User: A leucine on a helix of the target, a DUF1993 domain-containing protein from Pseudomonadota, sits amid several nanobody side chains. What surrounds it?

Target: MFPLIRQVQVAADFAKSVSARLVGIEVPVYEDNEQTFADLQARISKTLLFIESLAPKQFEGSGTREIVLRPGTPKEKKLLGHNYLTNYGLPQFFFHVTTAYAILRPNGLGVGKGDFMGTF

Starting nanobody: QVQLQESGGGLVQAGGSLRLSCATSTHILSIDAMAWFRQAPGKEREFVAVLVVKEDITDYANSVKNRFTISRDNAKNTVYLQMNSLKPEDTAVYYCAARSRIPGYGPGFYGLNWGQGTQVTVSS

This is the structural model for those sequences.
């Protein structure tokens, strides 16, 4: 299991890369240099700012857009955008968010399923 | 709806300094994060700096780290971008952005509001 810093970095990167690929733009690169909780909060904030800067109109047609993962390698995979989102992107994001919760809870933080799910 | 007004752009020589201001229509402490973005001609809008308001945490794009500083004045409901050691590559329209709760929606729903932009031109 990766350390907590890595779980947050990877979760944020999936949120960022999924959004960029669905709209068909280059994925921004953020360096993995966080050392503190404050550093991770800043990474989360700039990731959210990026995602929220994408206009809803940019996502038109994304469900049928071809997404190519690891292009030019033996592990290359091609997915339509709707499959990419539901079967790869979201599962990967939530896997790392859940893993971060699993690390935090035994270390004395009062977080649970309700904090994970939020208000709906 | 938060309204944002940038000011302080202009023409400056390379190596010079400029301070941008972003006035907000609401109390700054009601805003979750303030940020600066920039867009050069023919390029995508890119992240420059963020201030996580409540925690007073800042972060910067690598290209501006140690040259730019984001700060605030709560009494004036204003966020600043101090830009030092300016380079021609810093030439862009600079946008202020505010991330805040959407009125009438549940506590997990946020929106991003943008200013009109202010031009910064750095001559060599």
């Amino acid at each position: 299991m990766f350390p907590l810093i890595r779980q947050v970095q990877v979760a944020a990167d999936f949120a960022k890369s999924v959004s960029a690929r669905l709209v068909g733009i280059e994925v921004p690169v953020y360096e993995d240099n966080e050392q503190t909780f404050a550093d991770l909060q800043a990474r989360i904030s700039k990731t959210l700012l990026f995602i929220e800067s994408l206009a809803p109109k940019q996502f038109e047609g994304s469900g049928t857009r071809e997404i190519v993962l690891r292009p030019g390698t033996p592990k290359e995979k091609k997915l339509l955008g709707h499959n990419y989102l539901t079967n790869y992107g979201l599962p990967q994001f939530f896997f790392h968010v859940t893993t971060a919760y699993a690390i935090l809870r035994p270390n004395g933080l009062g977080v649970g399923k309700g904090d994970f799910m939020g208000t709906f | 709806q938060v309204q944002l007004q940038e000011s302080g752009g202009g023409l400056v020589q390379a190596g010079g300094s400029l301070r941008l201001s972003c006035a907000t229509s609401t109390h700054i402490l009601s805003i979750d994060a303030m940020a600066w973005f920039r867009q050069a001609p023919g390029k995508e809008r890119e992240f420059v700096a963020v201030l996580v308001v409540k925690e007073d945490i800042t972060d910067y794009a690598n290209s501006v780290k140690n040259r730019f500083t984001i700060s605030r004045d709560n009494a004036k409901n204003t966020v600043y971008l101090q830009m030092n050691s300016l380079k021609p590559e810093d030439t862009a329209v600079y946008y202020c952005a505010a991330r805040s709760r959407i009125p009438g929606y549940g506590p997990g729903f946020y929106g991003l509001n943008w200013g009109q932009g202010t031009q910064v031109t750095v001559s060599s």

Expert: That leucine, L49, lies on a helical face running from A38 to S53, with the charged K46 and E52 nearby. The binder meets it with all three CDRs and some framework. Numbering is sequential along each chain, not an antibody scheme. All structures and effects here are computed and may not reflect real binding.

User: Would the binder bind better or worse after G to Y at position 108?

Expert: Better, by prediction. Glycine at this CDR3 position makes no lasting contact, whereas tyrosine rests against the target's loop residue T119, probably adding buried surface. This variant becomes the running best.

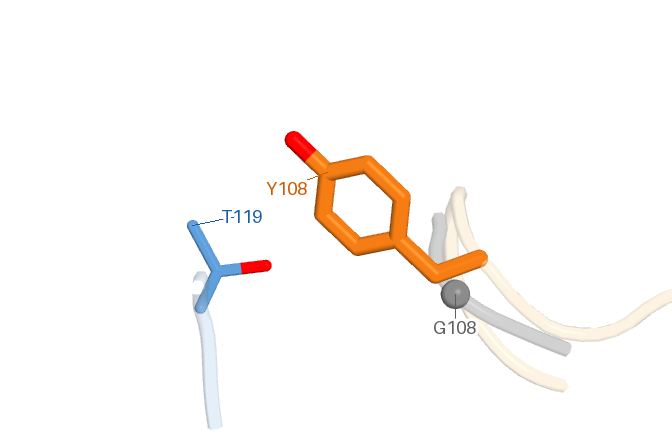
G to Y at position 108 beside T119, with the old side chain gray, the new one orange and the target blue. Throughout, dashed lines are the polar contacts of just the one model drawn; the discussion ignores those that don't recur across predictions.

User: Does A to H at position 33 bring stronger binding than the running best?

Expert: No, predicted binding is about equal. Unlike alanine, this CDR1 histidine touches and hydrogen-bonds to the target's S45, and the binder's R99 gains contact with L49. Burying a polar group may cost what the bond earns. The mutation is not kept.

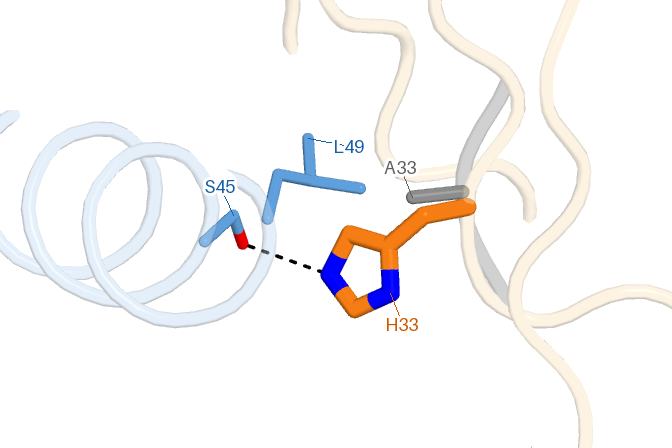
A to H at position 33, with the target's S45 and L49.

User: Suppose R to Y at position 99, Y to E at 108 and L to N at 112 are introduced. What happens?

Expert: Binding would probably weaken greatly, and no reliable complex is predicted. In the running best, R99 lies against the target's L48 and forms a salt bridge with E52, Y108 meets T119, and L112 covers L49, E52 and S53. All three CDR3 residues change together, so none can be singled out.

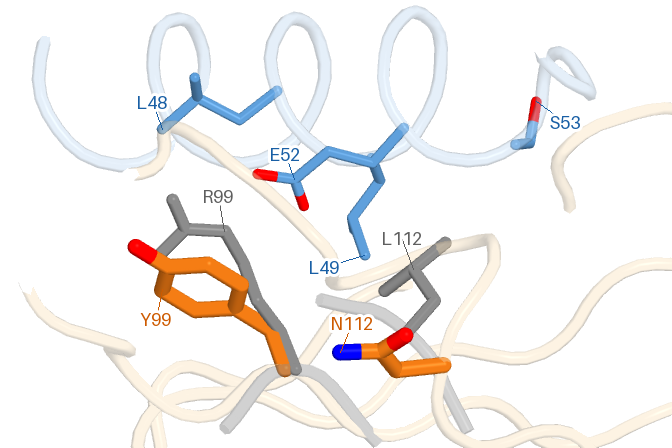
R to Y at 99 and L to N at 112, overlaid on the earlier pose near the target's L48, L49, E52 and S53.

User: Better or worse with I to L at position 57, D to T at 59 and R to P at 99?

Expert: Far worse, apparently: the prediction finds no convincing placement. In CDR2, I57 normally rests on the target's A38, Q41 and A42, while D59 pairs with K46. Losing the charges of both D59 and R99 eliminates their salt bridges, a plausible cause.

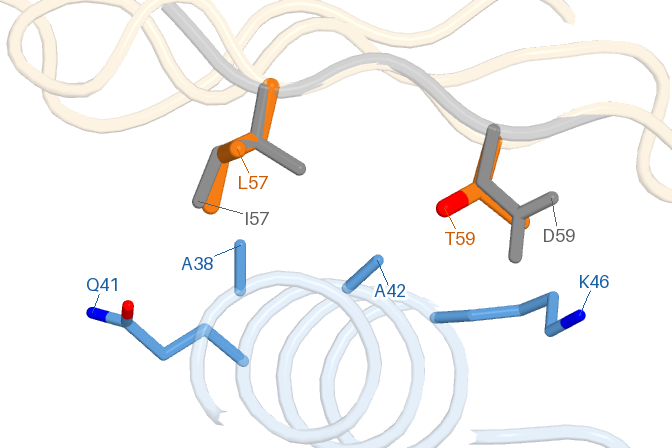
D to T at 59 and I to L at 57, overlaid on the earlier pose near the target's A38, Q41, A42 and K46.

User: Does V to F at position 50 strengthen binding?

Expert: No, predicted binding weakens. This CDR2 valine touches the target's L49, and phenylalanine also reaches S45 and K46. Other contacts form, but the binder's I57 loses Q41, D59 loses A42 and Y108 loses T119. The bulky ring seems to shift the fit.

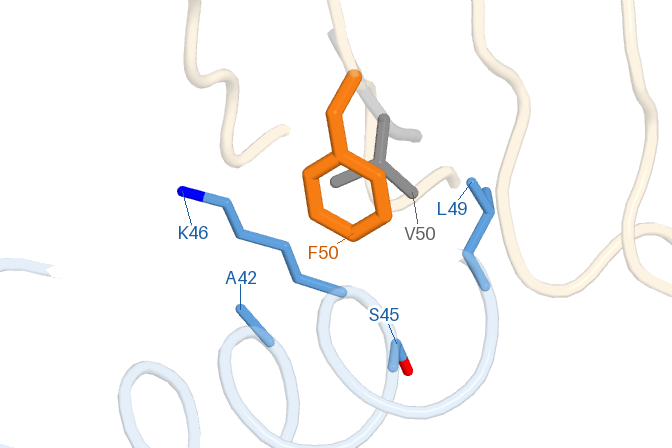
V to F at position 50, with the target's A42, S45, K46 and L49.

User: What would V to L at position 50, V to T at 52 and E to H at 55 do?

Expert: They would likely weaken binding sharply. On the target, the new leucine reaches K46 as well as L49. Position 52 goes from grazing S45 to touching A42, and 55 from grazing Q41 to hydrogen-bonding with it. Yet the binder's I57 again loses Q41, and D59 loses A42. These CDR2 additions may displace better contacts.

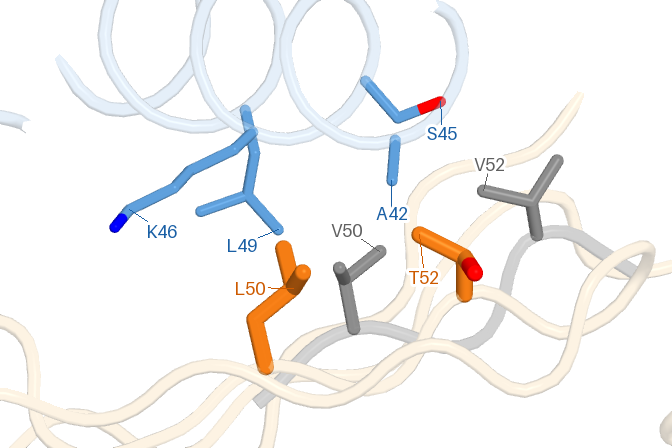
V to L at 50 and V to T at 52, with the target's A42, S45, K46 and L49.

User: Is binding better or worse after Y to P at position 108?

Expert: Worse, as modelled. Tyrosine's contact with the target's T119 disappears, and proline holds nothing in its place. As with glycine, the residue probably lacks the reach.

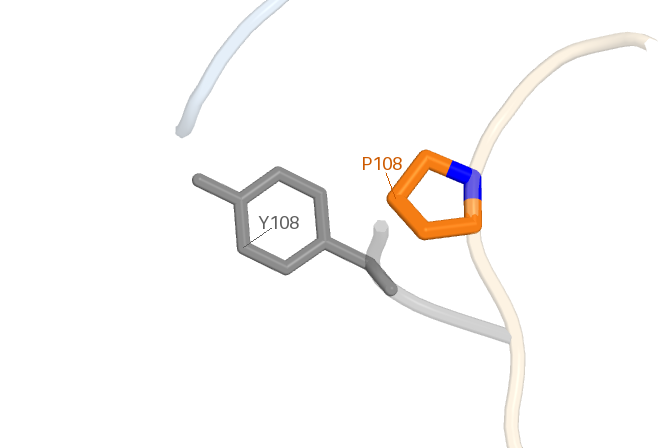
Y to P at position 108, with the old binder overlaid on the new pose and no target residue near enough to draw.

User: Do I to M at position 57, R to F at 99 and L to I at 112 improve on the running best?

Expert: No, expected binding falls steeply, with no dependable pose. Positions 57 and 112 stay hydrophobic but change shape, and phenylalanine cannot replace arginine's salt bridge to the target's E52. Their separate effects are unresolved.

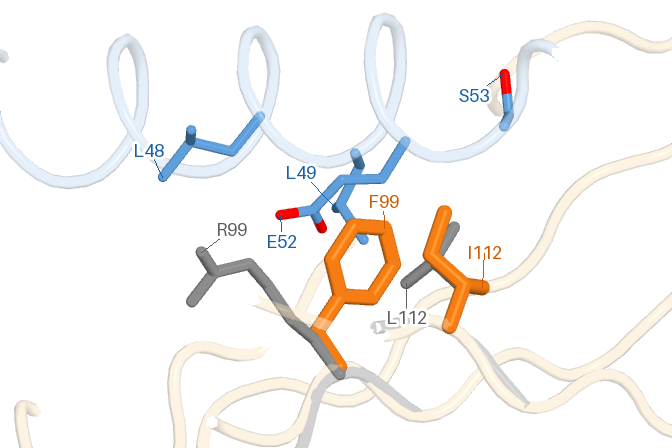
L to I at 112 and R to F at 99, overlaid on the earlier pose near the target's L48, L49, E52 and S53.

User: Suppose we combine A to H at position 33, V to T at 50 and V to I at 52?

Expert: Binding would likely improve, making this the running best. H33 hydrogen-bonds to the target's S45, and T50 trades valine's L49 contact for another bond to that serine. I52 settles against Q41 and S45, where valine only brushed S45. Histidine alone made little difference, so the gain appears to need one or both CDR2 mutations.

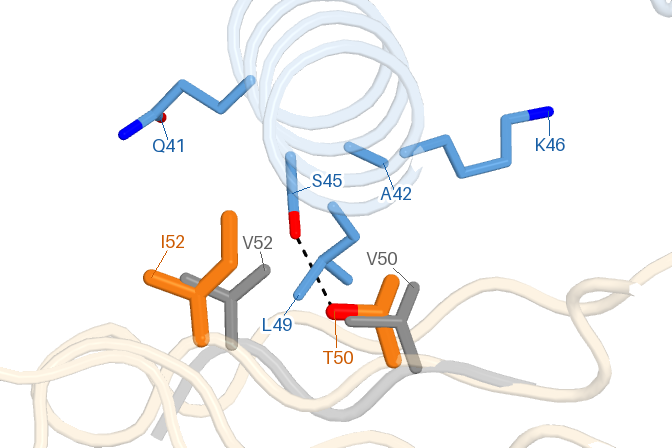
V to T at 50 and V to I at 52, with the target's Q41, A42, S45, K46 and L49.

User: Better or worse with I to S at position 52, D to R at 59 and L to H at 112?

Expert: Much worse, by prediction, and the binder's placement becomes uncertain. Serine offers less surface to the target's Q41 and S45, arginine brings positive charge toward K46, and histidine replaces the leucine against E52 and S53. Any of these could contribute.

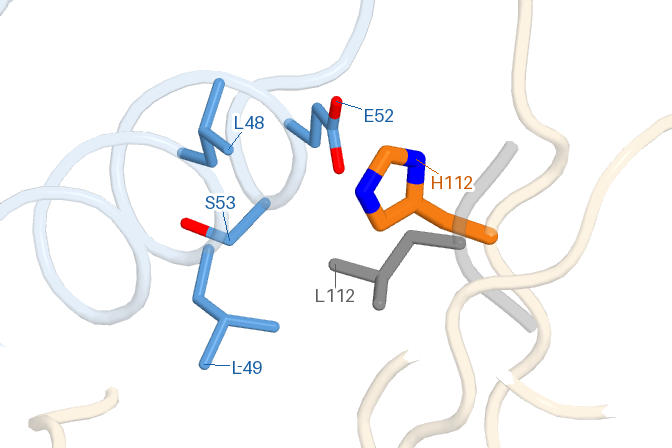
L to H at position 112, overlaid on the earlier pose near the target's L48, L49, E52 and S53.

User: Does R to K at position 99 give stronger binding?

Expert: No, computed binding weakens. Lysine still touches the target's L48 and keeps the E52 salt bridge, so the contacts do not explain the drop. Arginine's broader, flat charged group may simply fit better.

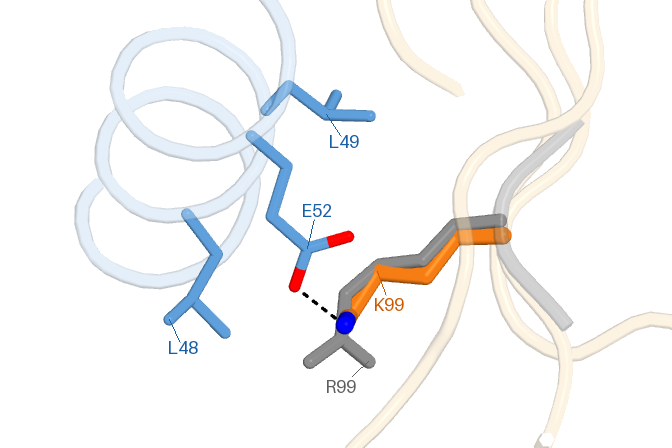
R to K at position 99, with the target's L48, L49 and E52.

User: What would R to Y at position 99 do alone?

Expert: Binding would probably weaken drastically, with no trustworthy pose. Tyrosine is large but lacks the charge to pair with the target's E52. Losing arginine may therefore be enough to explain the earlier combinations that replace it.

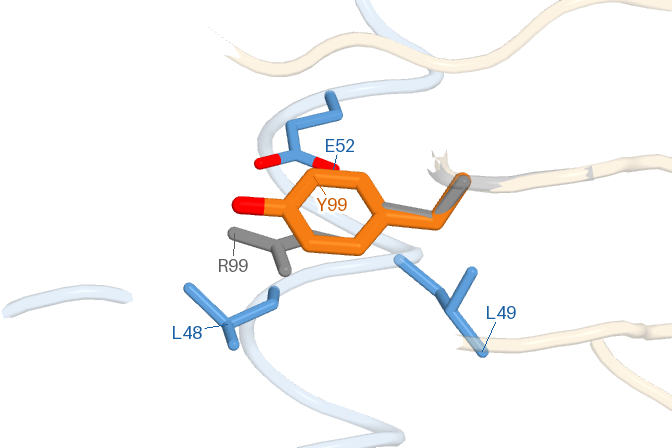
R to Y at position 99, overlaid on the earlier pose near the target's L48, L49 and E52.

User: Would binding be better or worse after A to V at position 35, I to Y at 57 and R to N at 99?

Expert: Far worse, apparently, with no credible complex predicted. Larger residues might crowd the target's L49, which the binder's A35 touches, and the patch under I57. But asparagine also gives up the E52 salt bridge, so crowding is unproven.

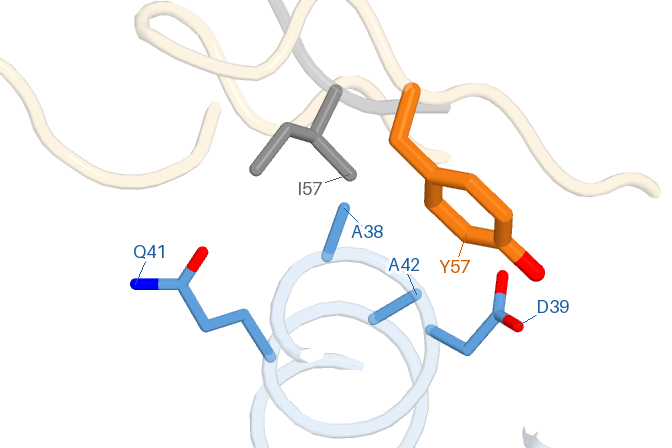
I to Y at position 57, with the target's A38, D39, Q41 and A42.

User: Does I to T at position 52 strengthen binding?

Expert: No, predicted binding is much weaker. Isoleucine lies against the target's Q41 and S45, while threonine only skims S45. The binder's T50 also loses its S45 hydrogen bond and touches L49 instead. Isoleucine's nonpolar bulk seems to support its neighbour's bond too.

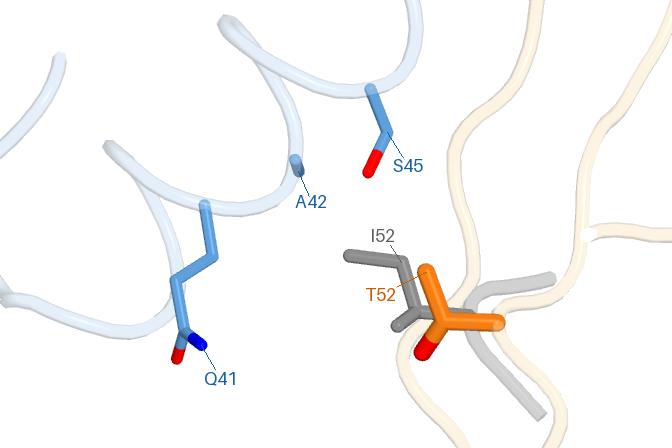
I to T at position 52, with the target's Q41, A42 and S45.

User: Suppose R to L at position 99, Y to L at 108 and L to F at 112 go in together?

Expert: Binding would probably fall a long way, and no pose is predicted with confidence. The mutations replace residues meeting the target's L48 and E52, G118 and T119, and E52 and S53, respectively. Hydrophobic substitutes evidently fail to make up for the lost arginine.

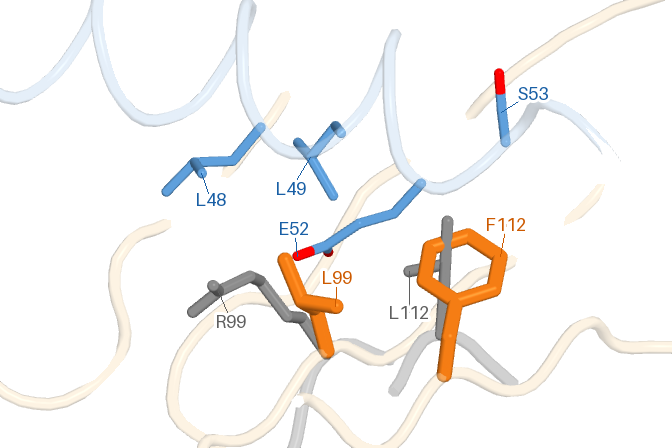
L to F at 112 and R to L at 99, overlaid on the earlier pose near the target's L48, L49, E52 and S53.

User: Which design comes out best overall?

Expert: The variant carrying H33, T50, I52 and Y108. It is predicted to bind far better than the starting nanobody, with moderate confidence in its interface.

Final design: QVQLQESGGGLVQAGGSLRLSCATSTHILSIDHMAWFRQAPGKEREFVATLIVKEDITDYANSVKNRFTISRDNAKNTVYLQMNSLKPEDTAVYYCAARSRIPGYGPYFYGLNWGQGTQVTVSS

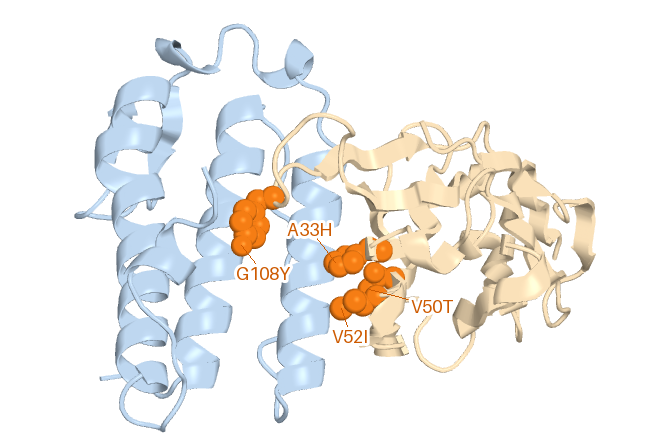
The final complex, with the target pale blue, the binder pale orange and the changed side chains as orange spheres.

User: What does this target want from a binder?

Expert: The predictions favor arginine at binder position 99, against the target's L48 and E52. They also favor isoleucine at 52 over Q41 and S45, hydrogen-bonding H33 and T50 around S45, and a tyrosine at 108 reaching G118 and T119.

The binder's A35, F37 and F47 surround L49, I57 covers A38 to A42, D59 pairs with K46, and L112 and W114 meet S53. These are sensible to keep, though none is varied alone.

The predictions argue against replacing R99, even with lysine, and against bulky residues at 50, small polar ones at 52 and proline at 108.